Designing a nanobody against a Burkholderiales RND transporter

The target is an RND transporter from Burkholderiales, possibly just one domain of it. Its binding site spans strands and loops, mixing methionines and other greasy side chains with lysines.

Target sequence: MGNMESGEMGKMDHGAMGQQSSSMIPGEVKKIQKDTGKITLKHGPMKDLNMPAMTMVFRVKDPAMLSNIKVGDQVNFMAEKANGALVVTAIEVAK

Starting nanobody: QVQLVESGGGLVRPGGSLRLSCAASGSSFRFLNMGWYRQAPGKQRELVARIDFSGDTTYADSVKGRFTISRDNAKNAVYLQMNSLKPEDTAVYYCNARDLQDPDKEYWGQGTQVTVSS

Backbone model:
Amino acid sequence: MGNMESGEMGKMDHGAMGQQSSSMIPGEVKKIQKDTGKITLKHGPMKDLNMPAMTMVFRVKDPAMLSNIKVGDQVNFMAEKANGALVVTAIEVAK
Amino acid sequence: QVQLVESGGGLVRPGGSLRLSCAASGSSFRFLNMGWYRQAPGKQRELVARIDFSGDTTYADSVKGRFTISRDNAKNAVYLQMNSLKPEDTAVYYCNARDLQDPDKEYWGQGTQVTVSS
């Protein structure tokens, strides 16, 4: 459904004080490990991290990010490298 | 499942150079973050240098400008070029790998001795 022509400038600024280097990456949640703050995502390409589309385990910056996400969800997320580790910095269900 | 084998250690005089090698097997090397750590007698193991899957490097302050880490994905190998060696660089040097596809999996080699002495 969602093809509302006037795409283009939907980027909002007021939540983007630190990390606005790229758009969010699409992914599918394959596993959630709330006890250790990890999420396994089958994700699209992440050019800013030099990664192709693949399935990877990420740490989450804040375990509360996992509260409303379940296995099988389609999500959009942002991630960064921190000391060689991959860390999700924002994630939302894509529907 | 990853095995790491270090080589290139030895005895060298102060001011000398050594090149350490670490050969990796048993997993997709391209998705391993690689590193070198060292442990001197009576001291805690410490980071020396890291190189991530994209080639970005990090060095301990004590080795910056003297040591260079590099990787060769075609040979499944990581290297540590150590120049201007000092007696305080004497340690067992360990290769380390962390799997980006499972960051809980961390692998260590058995180590190679580097001794810097007159």

Every complex described here is a model, and every binding outcome is predicted rather than measured. Residues are numbered sequentially along each chain, not by an antibody scheme. All swaps are in the nanobody, and each mutant is compared with the baseline, the best design so far.

What happens when S54T and L100F are made together? Ser54 in CDR2 hydrogen-bonds to target Lys81, while Leu100 in CDR3 rests against target Met56 and Leu86.

Prediction: The pair diminishes binding. No reliable pose emerges to show which swap is responsible, and the baseline stays.

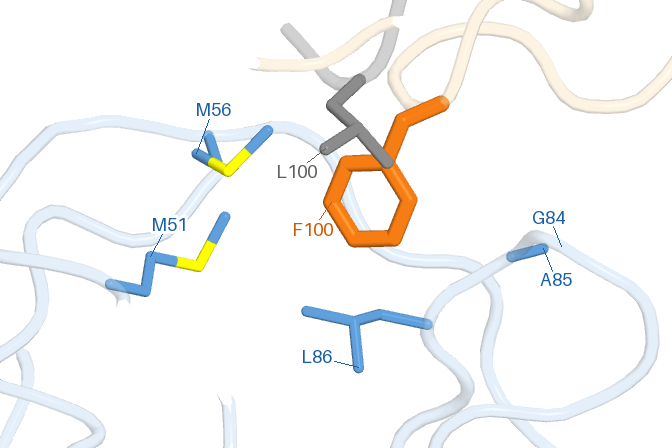
L100F near target Met56 and Leu86, with the old side chain gray, the new one orange and target residues blue. Here and below, any dashes link polar atoms that lie close in one sampled model; a bond that most other predictions lack is treated as absent in the text.

How does F53N with D104Y fare? Phe53 in CDR2 lies against target Met51 and Lys81, and Asp104 in CDR3 forms a salt bridge with target Lys38.

Prediction: This mutant falls behind, with an uncertain pose. Giving up a greasy ring, a charge pair or both could explain it.

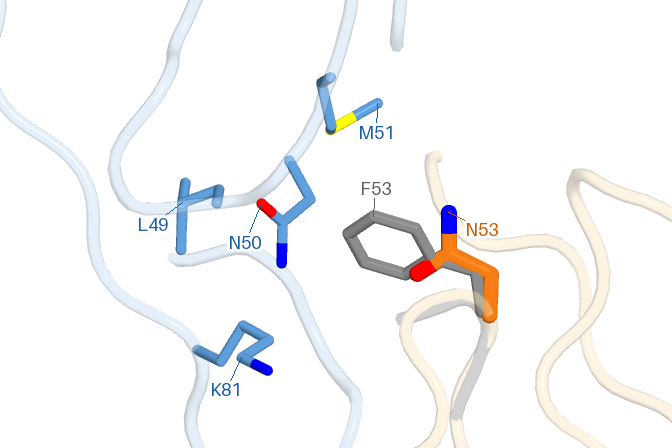
F53N with target Leu49, Asn50, Met51 and Lys81.

What does F31W do? Phe31 in CDR1 touches target Met54.

Prediction: Binding improves, and the mutant becomes the baseline. Trp31 keeps that contact and also reaches target Met51, Pro52 and Met56. Flexible methionines mould well around aromatic rings, so the broader indole probably covers more of this nonpolar patch.

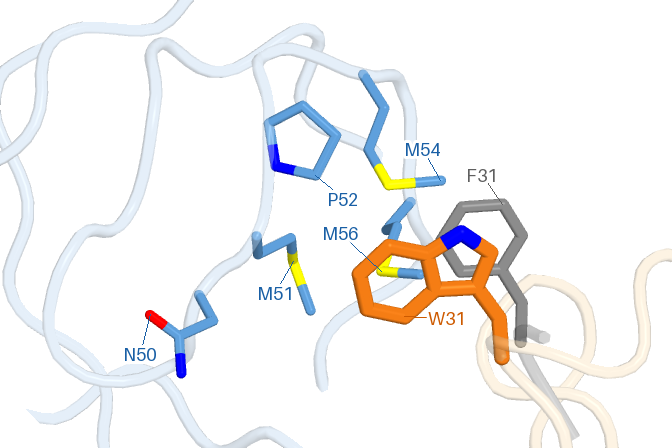
F31W with target Met51, Pro52, Met54 and Met56.

What about D52N with P103V? Asp52 in CDR2 sits against target Lys81 and Gly84 and forms a salt bridge with the lysine. Pro103 in CDR3 touches target Val57.

Prediction: The loss is large, and the model finds no dependable pose. Asparagine keeps aspartate's shape without its charge, and valine lacks proline's backbone constraint, so either could contribute.

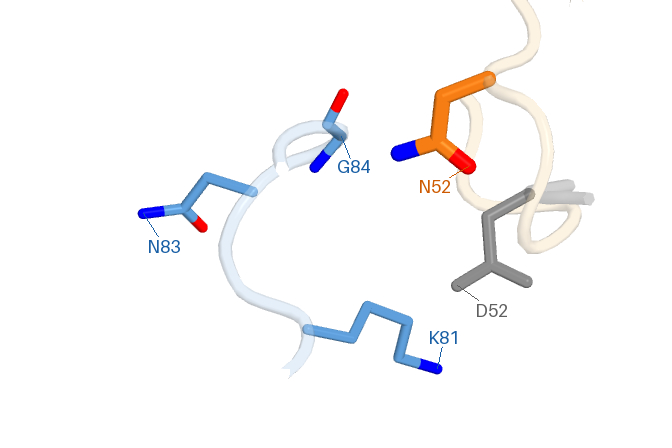
D52N with target Lys81, Asn83 and Gly84.

How do D52M and P103W do at the same positions? Again the swaps replace the salt bridge to target Lys81 and the proline beside target Val57.

Prediction: Binding is greatly reduced. Binder Met52 touches only target Gly84, and Trp103 lies against target Lys30, Lys31 and Thr40. Binder Asn33 and Ser54 lose their hydrogen bonds, and binder Arg98 comes near the like charge of target Lys38. The new contacts apparently cannot repay the disrupted polar ones.

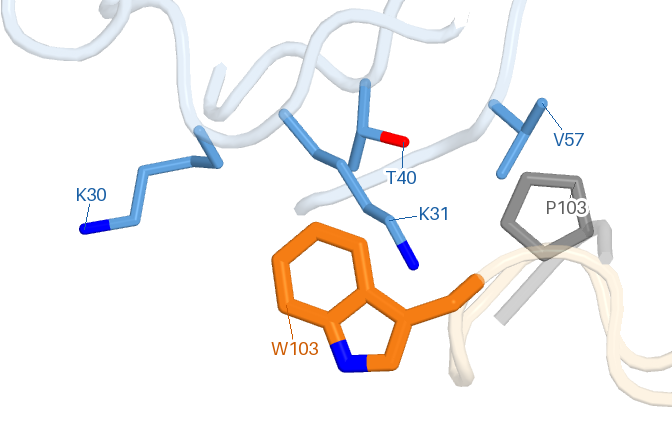
P103W with target Lys30, Lys31, Thr40 and Val57.

What is the effect of D56S? Asp56 in CDR2 makes a second salt bridge to target Lys81.

Prediction: Binding is essentially unchanged, and the swap is not kept. Ser56 hydrogen-bonds to the same lysine, which may be enough while binder Asp52 supplies a charge. Elsewhere, binder Gln101 gains a hydrogen bond to the backbone of target Thr55, and binder Phe53 leaves target Met51.

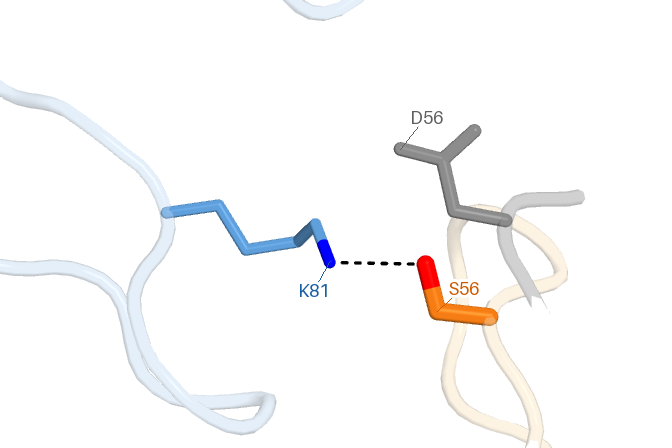
D56S with target Lys81.

What does F53N do alone? In this baseline, Phe53 nestles against target Met51, Lys81 and Leu86.

Prediction: The mutant comes out behind. Asn53 makes no lasting contact, and the nanobody adopts a different pose. A small polar amide seems a poor substitute for a ring among greasy side chains.

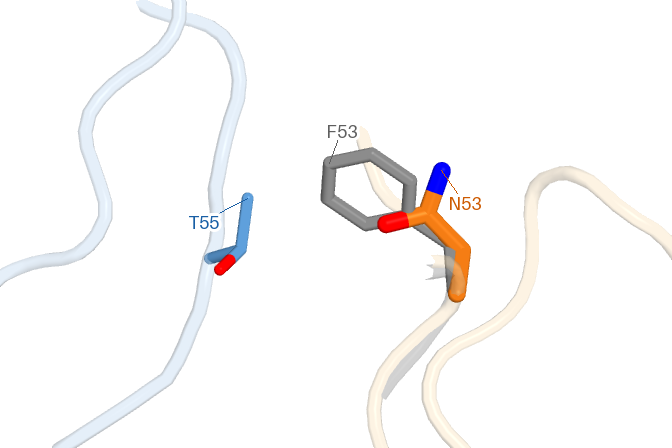
F53N with target Thr55.

How does the methionine pair W31M and F53M compare? Trp31 covers target Met51, Pro52, Met54 and Met56, while Phe53 meets target Met51, Lys81 and Leu86.

Prediction: Binding drops sharply, with no trustworthy pose. Both replacements are hydrophobic, which suggests that at least one position also needs a ring's size or rigidity.

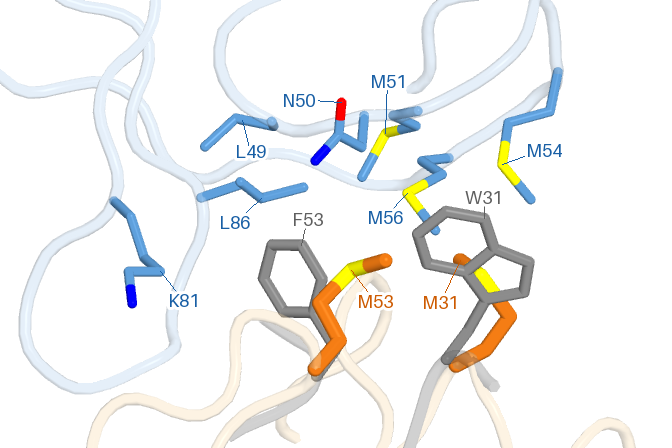
W31M and F53M with target Met51, Met54, Met56, Lys81 and Leu86.

What follows from L100D with P103G? In CDR3, Leu100 contacts target Met56 and Pro103 contacts target Val57.

Prediction: This is a large loss, and the pose is unresolved. Aspartate would put a charge against a greasy surface and glycine could loosen the loop, but their effects cannot be separated.

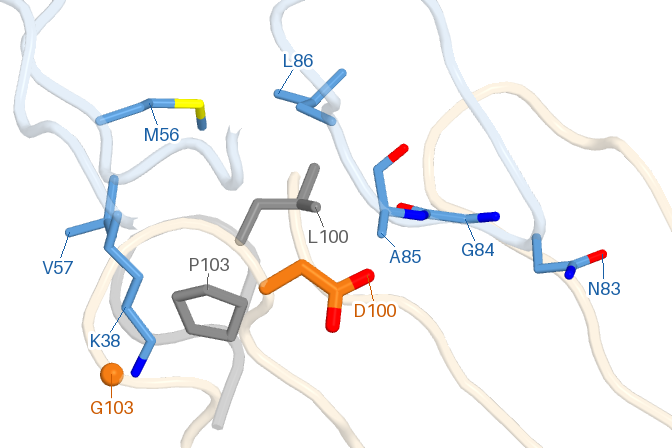
L100D and P103G with target Met56, Val57 and Leu86.

What does S54T do by itself? The hydroxyl of Ser54 hydrogen-bonds to target Lys81.

Prediction: The swap boosts binding and joins the baseline. Thr54 keeps the hydrogen bond and now also presses against the lysine, probably through its extra methyl group.

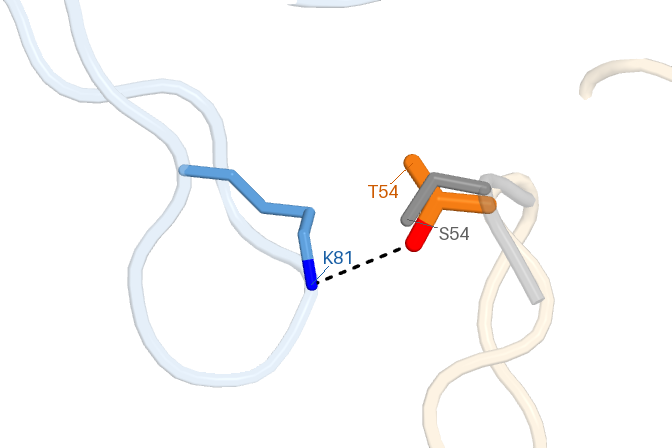
S54T with target Lys81.

How about F53E with T54I? Phe53 lies against target Met51, Lys81 and Leu86, and Thr54 both touches and hydrogen-bonds to that lysine.

Prediction: The mutant comes out far behind and has no convincing pose. Glutamate might pair with a lysine, but it probably suits the greasy neighbours poorly, and isoleucine lacks the hydroxyl. Either may be costly.

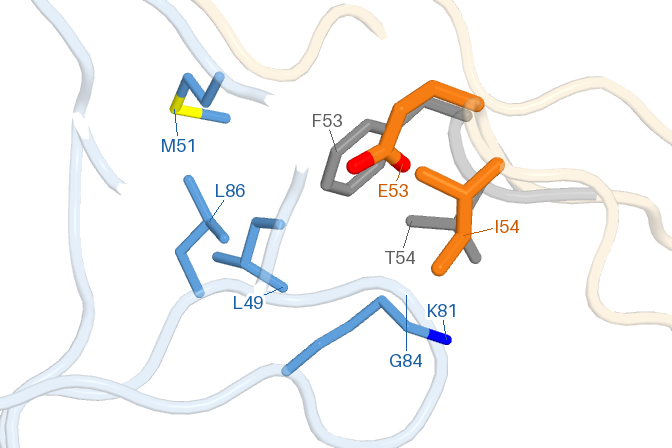
F53E and T54I with target Met51, Lys81 and Leu86.

What comes of L32F with M34F? Neither Leu32 nor Met34, both in CDR1, is in regular contact with the target.

Prediction: Binding improves, and both swaps are carried forward. Neither phenylalanine makes a steady target contact, but binder Gln101 gains a hydrogen bond to the backbone of target Thr55, while binder Leu100 leaves target Leu86. These shifts do not clearly explain the gain, which may come from altered packing within the nanobody.

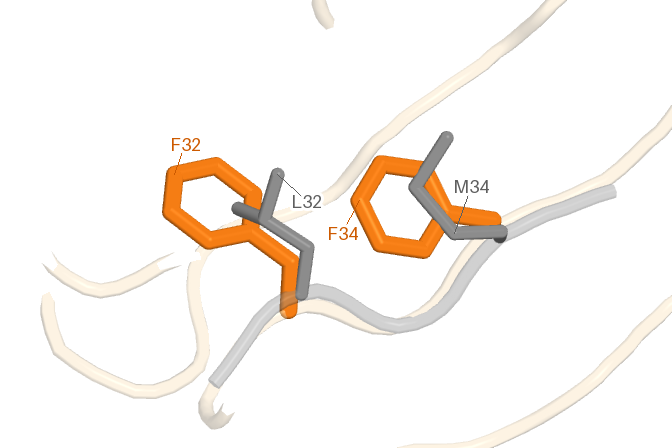
L32F and M34F, with no target residue near enough to draw.

What does D52L do? Asp52 touches target Gly84 and Lys81, pairing with the lysine's charge.

Prediction: Binding is heavily diminished. Leu52 retains only the glycine contact, and binder Thr54 and Asp56 also lose their bonds to the lysine. Asp52 probably holds the lysine where its neighbours can reach it, which fits the predicted losses of both earlier mutants lacking this charge.

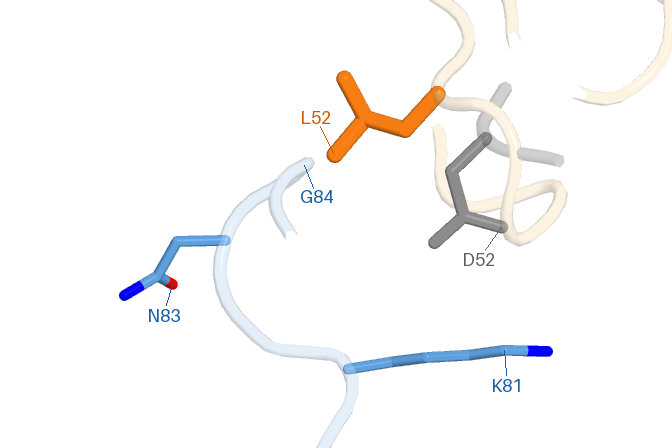
D52L with target Lys81, Asn83 and Gly84.

How does L100F fare alone? Leu100 touches target Met56, and its backbone hydrogen-bonds to that of target Val57.

Prediction: The result is a large loss. Phe100 contacts target Met56, Gly84, Ala85 and Leu86, but the backbone bond is gone. Binder Trp31 also loses target Met56, and binder Gln101 loses its bond to target Thr55. The ring seems to gain its contacts by displacing its neighbours.

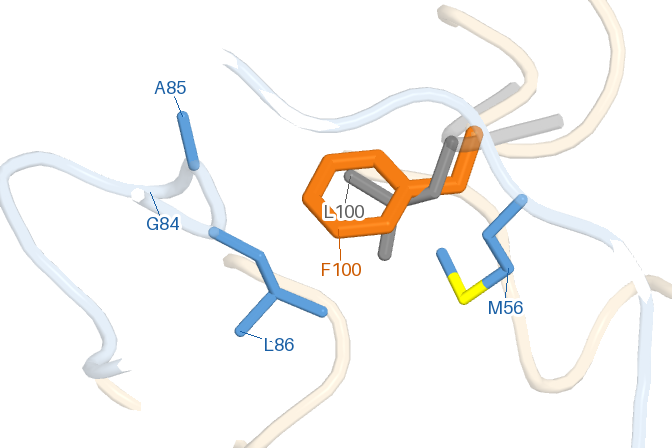
L100F with target Met56, Gly84, Ala85 and Leu86.

What happens with W31Y and E106D? Trp31 spans target Met51, Pro52, Met54 and Met56, whereas Glu106 in CDR3 has no persistent target contact.

Prediction: Binding is reduced. Tyr31 reaches only target Met51 and Met54, and Asp106 stays off the target. Binder Arg30 loses a hydrogen bond to the backbone of target Asn50, and binder Phe53 leaves target Met51. The smaller ring is the likelier cause, though it is not tested alone.

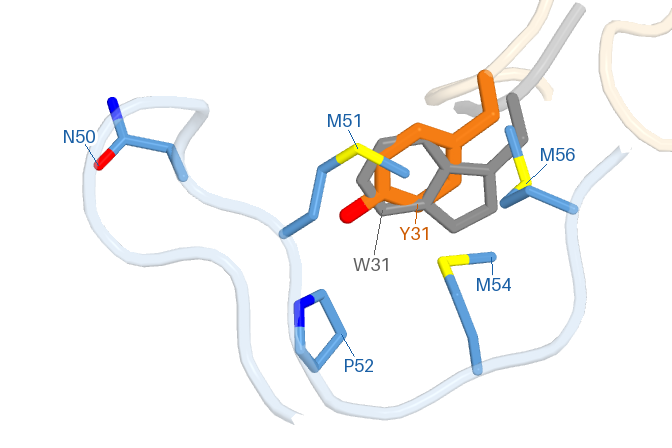
W31Y with target Met51, Pro52, Met54 and Met56.

What does N33Q do? Asn33 in CDR1 hydrogen-bonds to the backbone of target Gly84.

Prediction: Binding falls steeply. Gln33 only grazes target Asn83, Gly84 and Ala85, and binder Arg30 loses its bond to target Asn50. One extra carbon probably puts the amide out of position for the backbone bond.

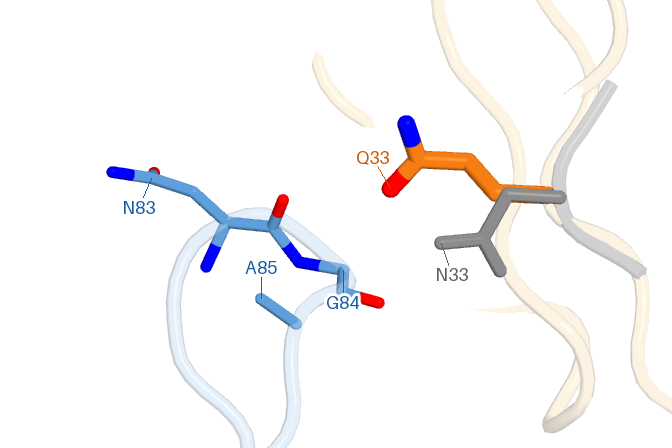
N33Q with target Asn83, Gly84 and Ala85.

What about R98V with E106D? Arg98 and Glu106 both sit in CDR3 without a stable target contact.

Prediction: The mutant comes out ahead and becomes the baseline. Neither new residue holds a target contact, so the interface offers no direct explanation. Removing a positive charge may help against a lysine-bearing site, or the loop may settle differently, but neither swap can be credited alone.

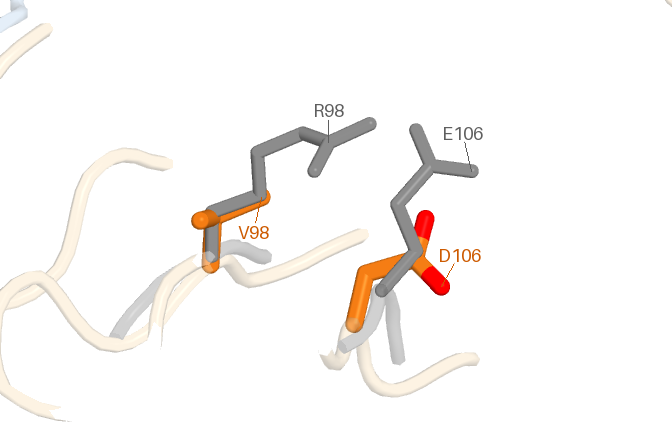
R98V and E106D, with no target residue near enough to draw.

That baseline is the best design overall, carrying F31W, L32F, M34F, S54T, R98V and E106D. Its predicted binding is far better than the starting nanobody's, and its interface is modelled with confidence.

Final nanobody: QVQLVESGGGLVRPGGSLRLSCAASGSSFRWFNFGWYRQAPGKQRELVARIDFTGDTTYADSVKGRFTISRDNAKNAVYLQMNSLKPEDTAVYYCNAVDLQDPDKDYWGQGTQVTVSS

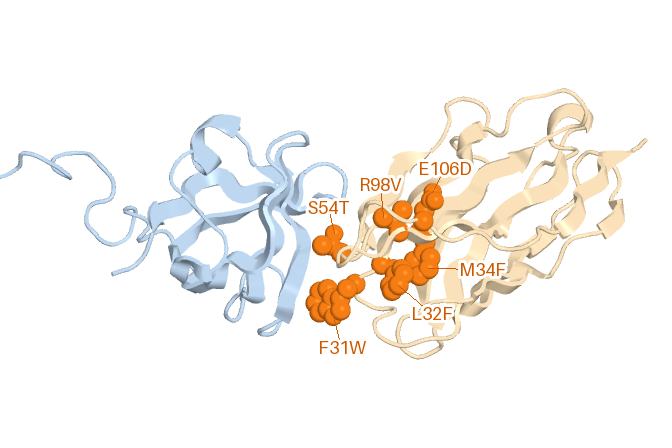
The final complex, with the target pale blue, the nanobody pale orange and the changed side chains as orange spheres.

For this target, the predictions favor aromatic rings over the greasy patch: tryptophan at binder position 31 against target Met51, Pro52 and Met54, and phenylalanine at 53 against target Leu49, Met51, Lys81 and Leu86. Around target Lys81, they favor aspartate at binder position 52 and threonine at 54, while 56 accepts aspartate or serine. Binder position 33 does better with asparagine than glutamine for bonding to the backbone of target Gly84.

In CDR3, they favor leucine at 100, against target Met56 and backbone-bonded to target Val57, with binder Gln101 bonding to target Thr55. Binder Pro103 on target Val57 and Asp104 on target Lys38 complete the interface, though neither is tested alone. Paired swaps away from the contact surface can help too. The changes the predictions disfavor are removing the charge at binder position 52, lengthening 33, giving up the rings at 31 and 53, and placing a bulky ring at 100.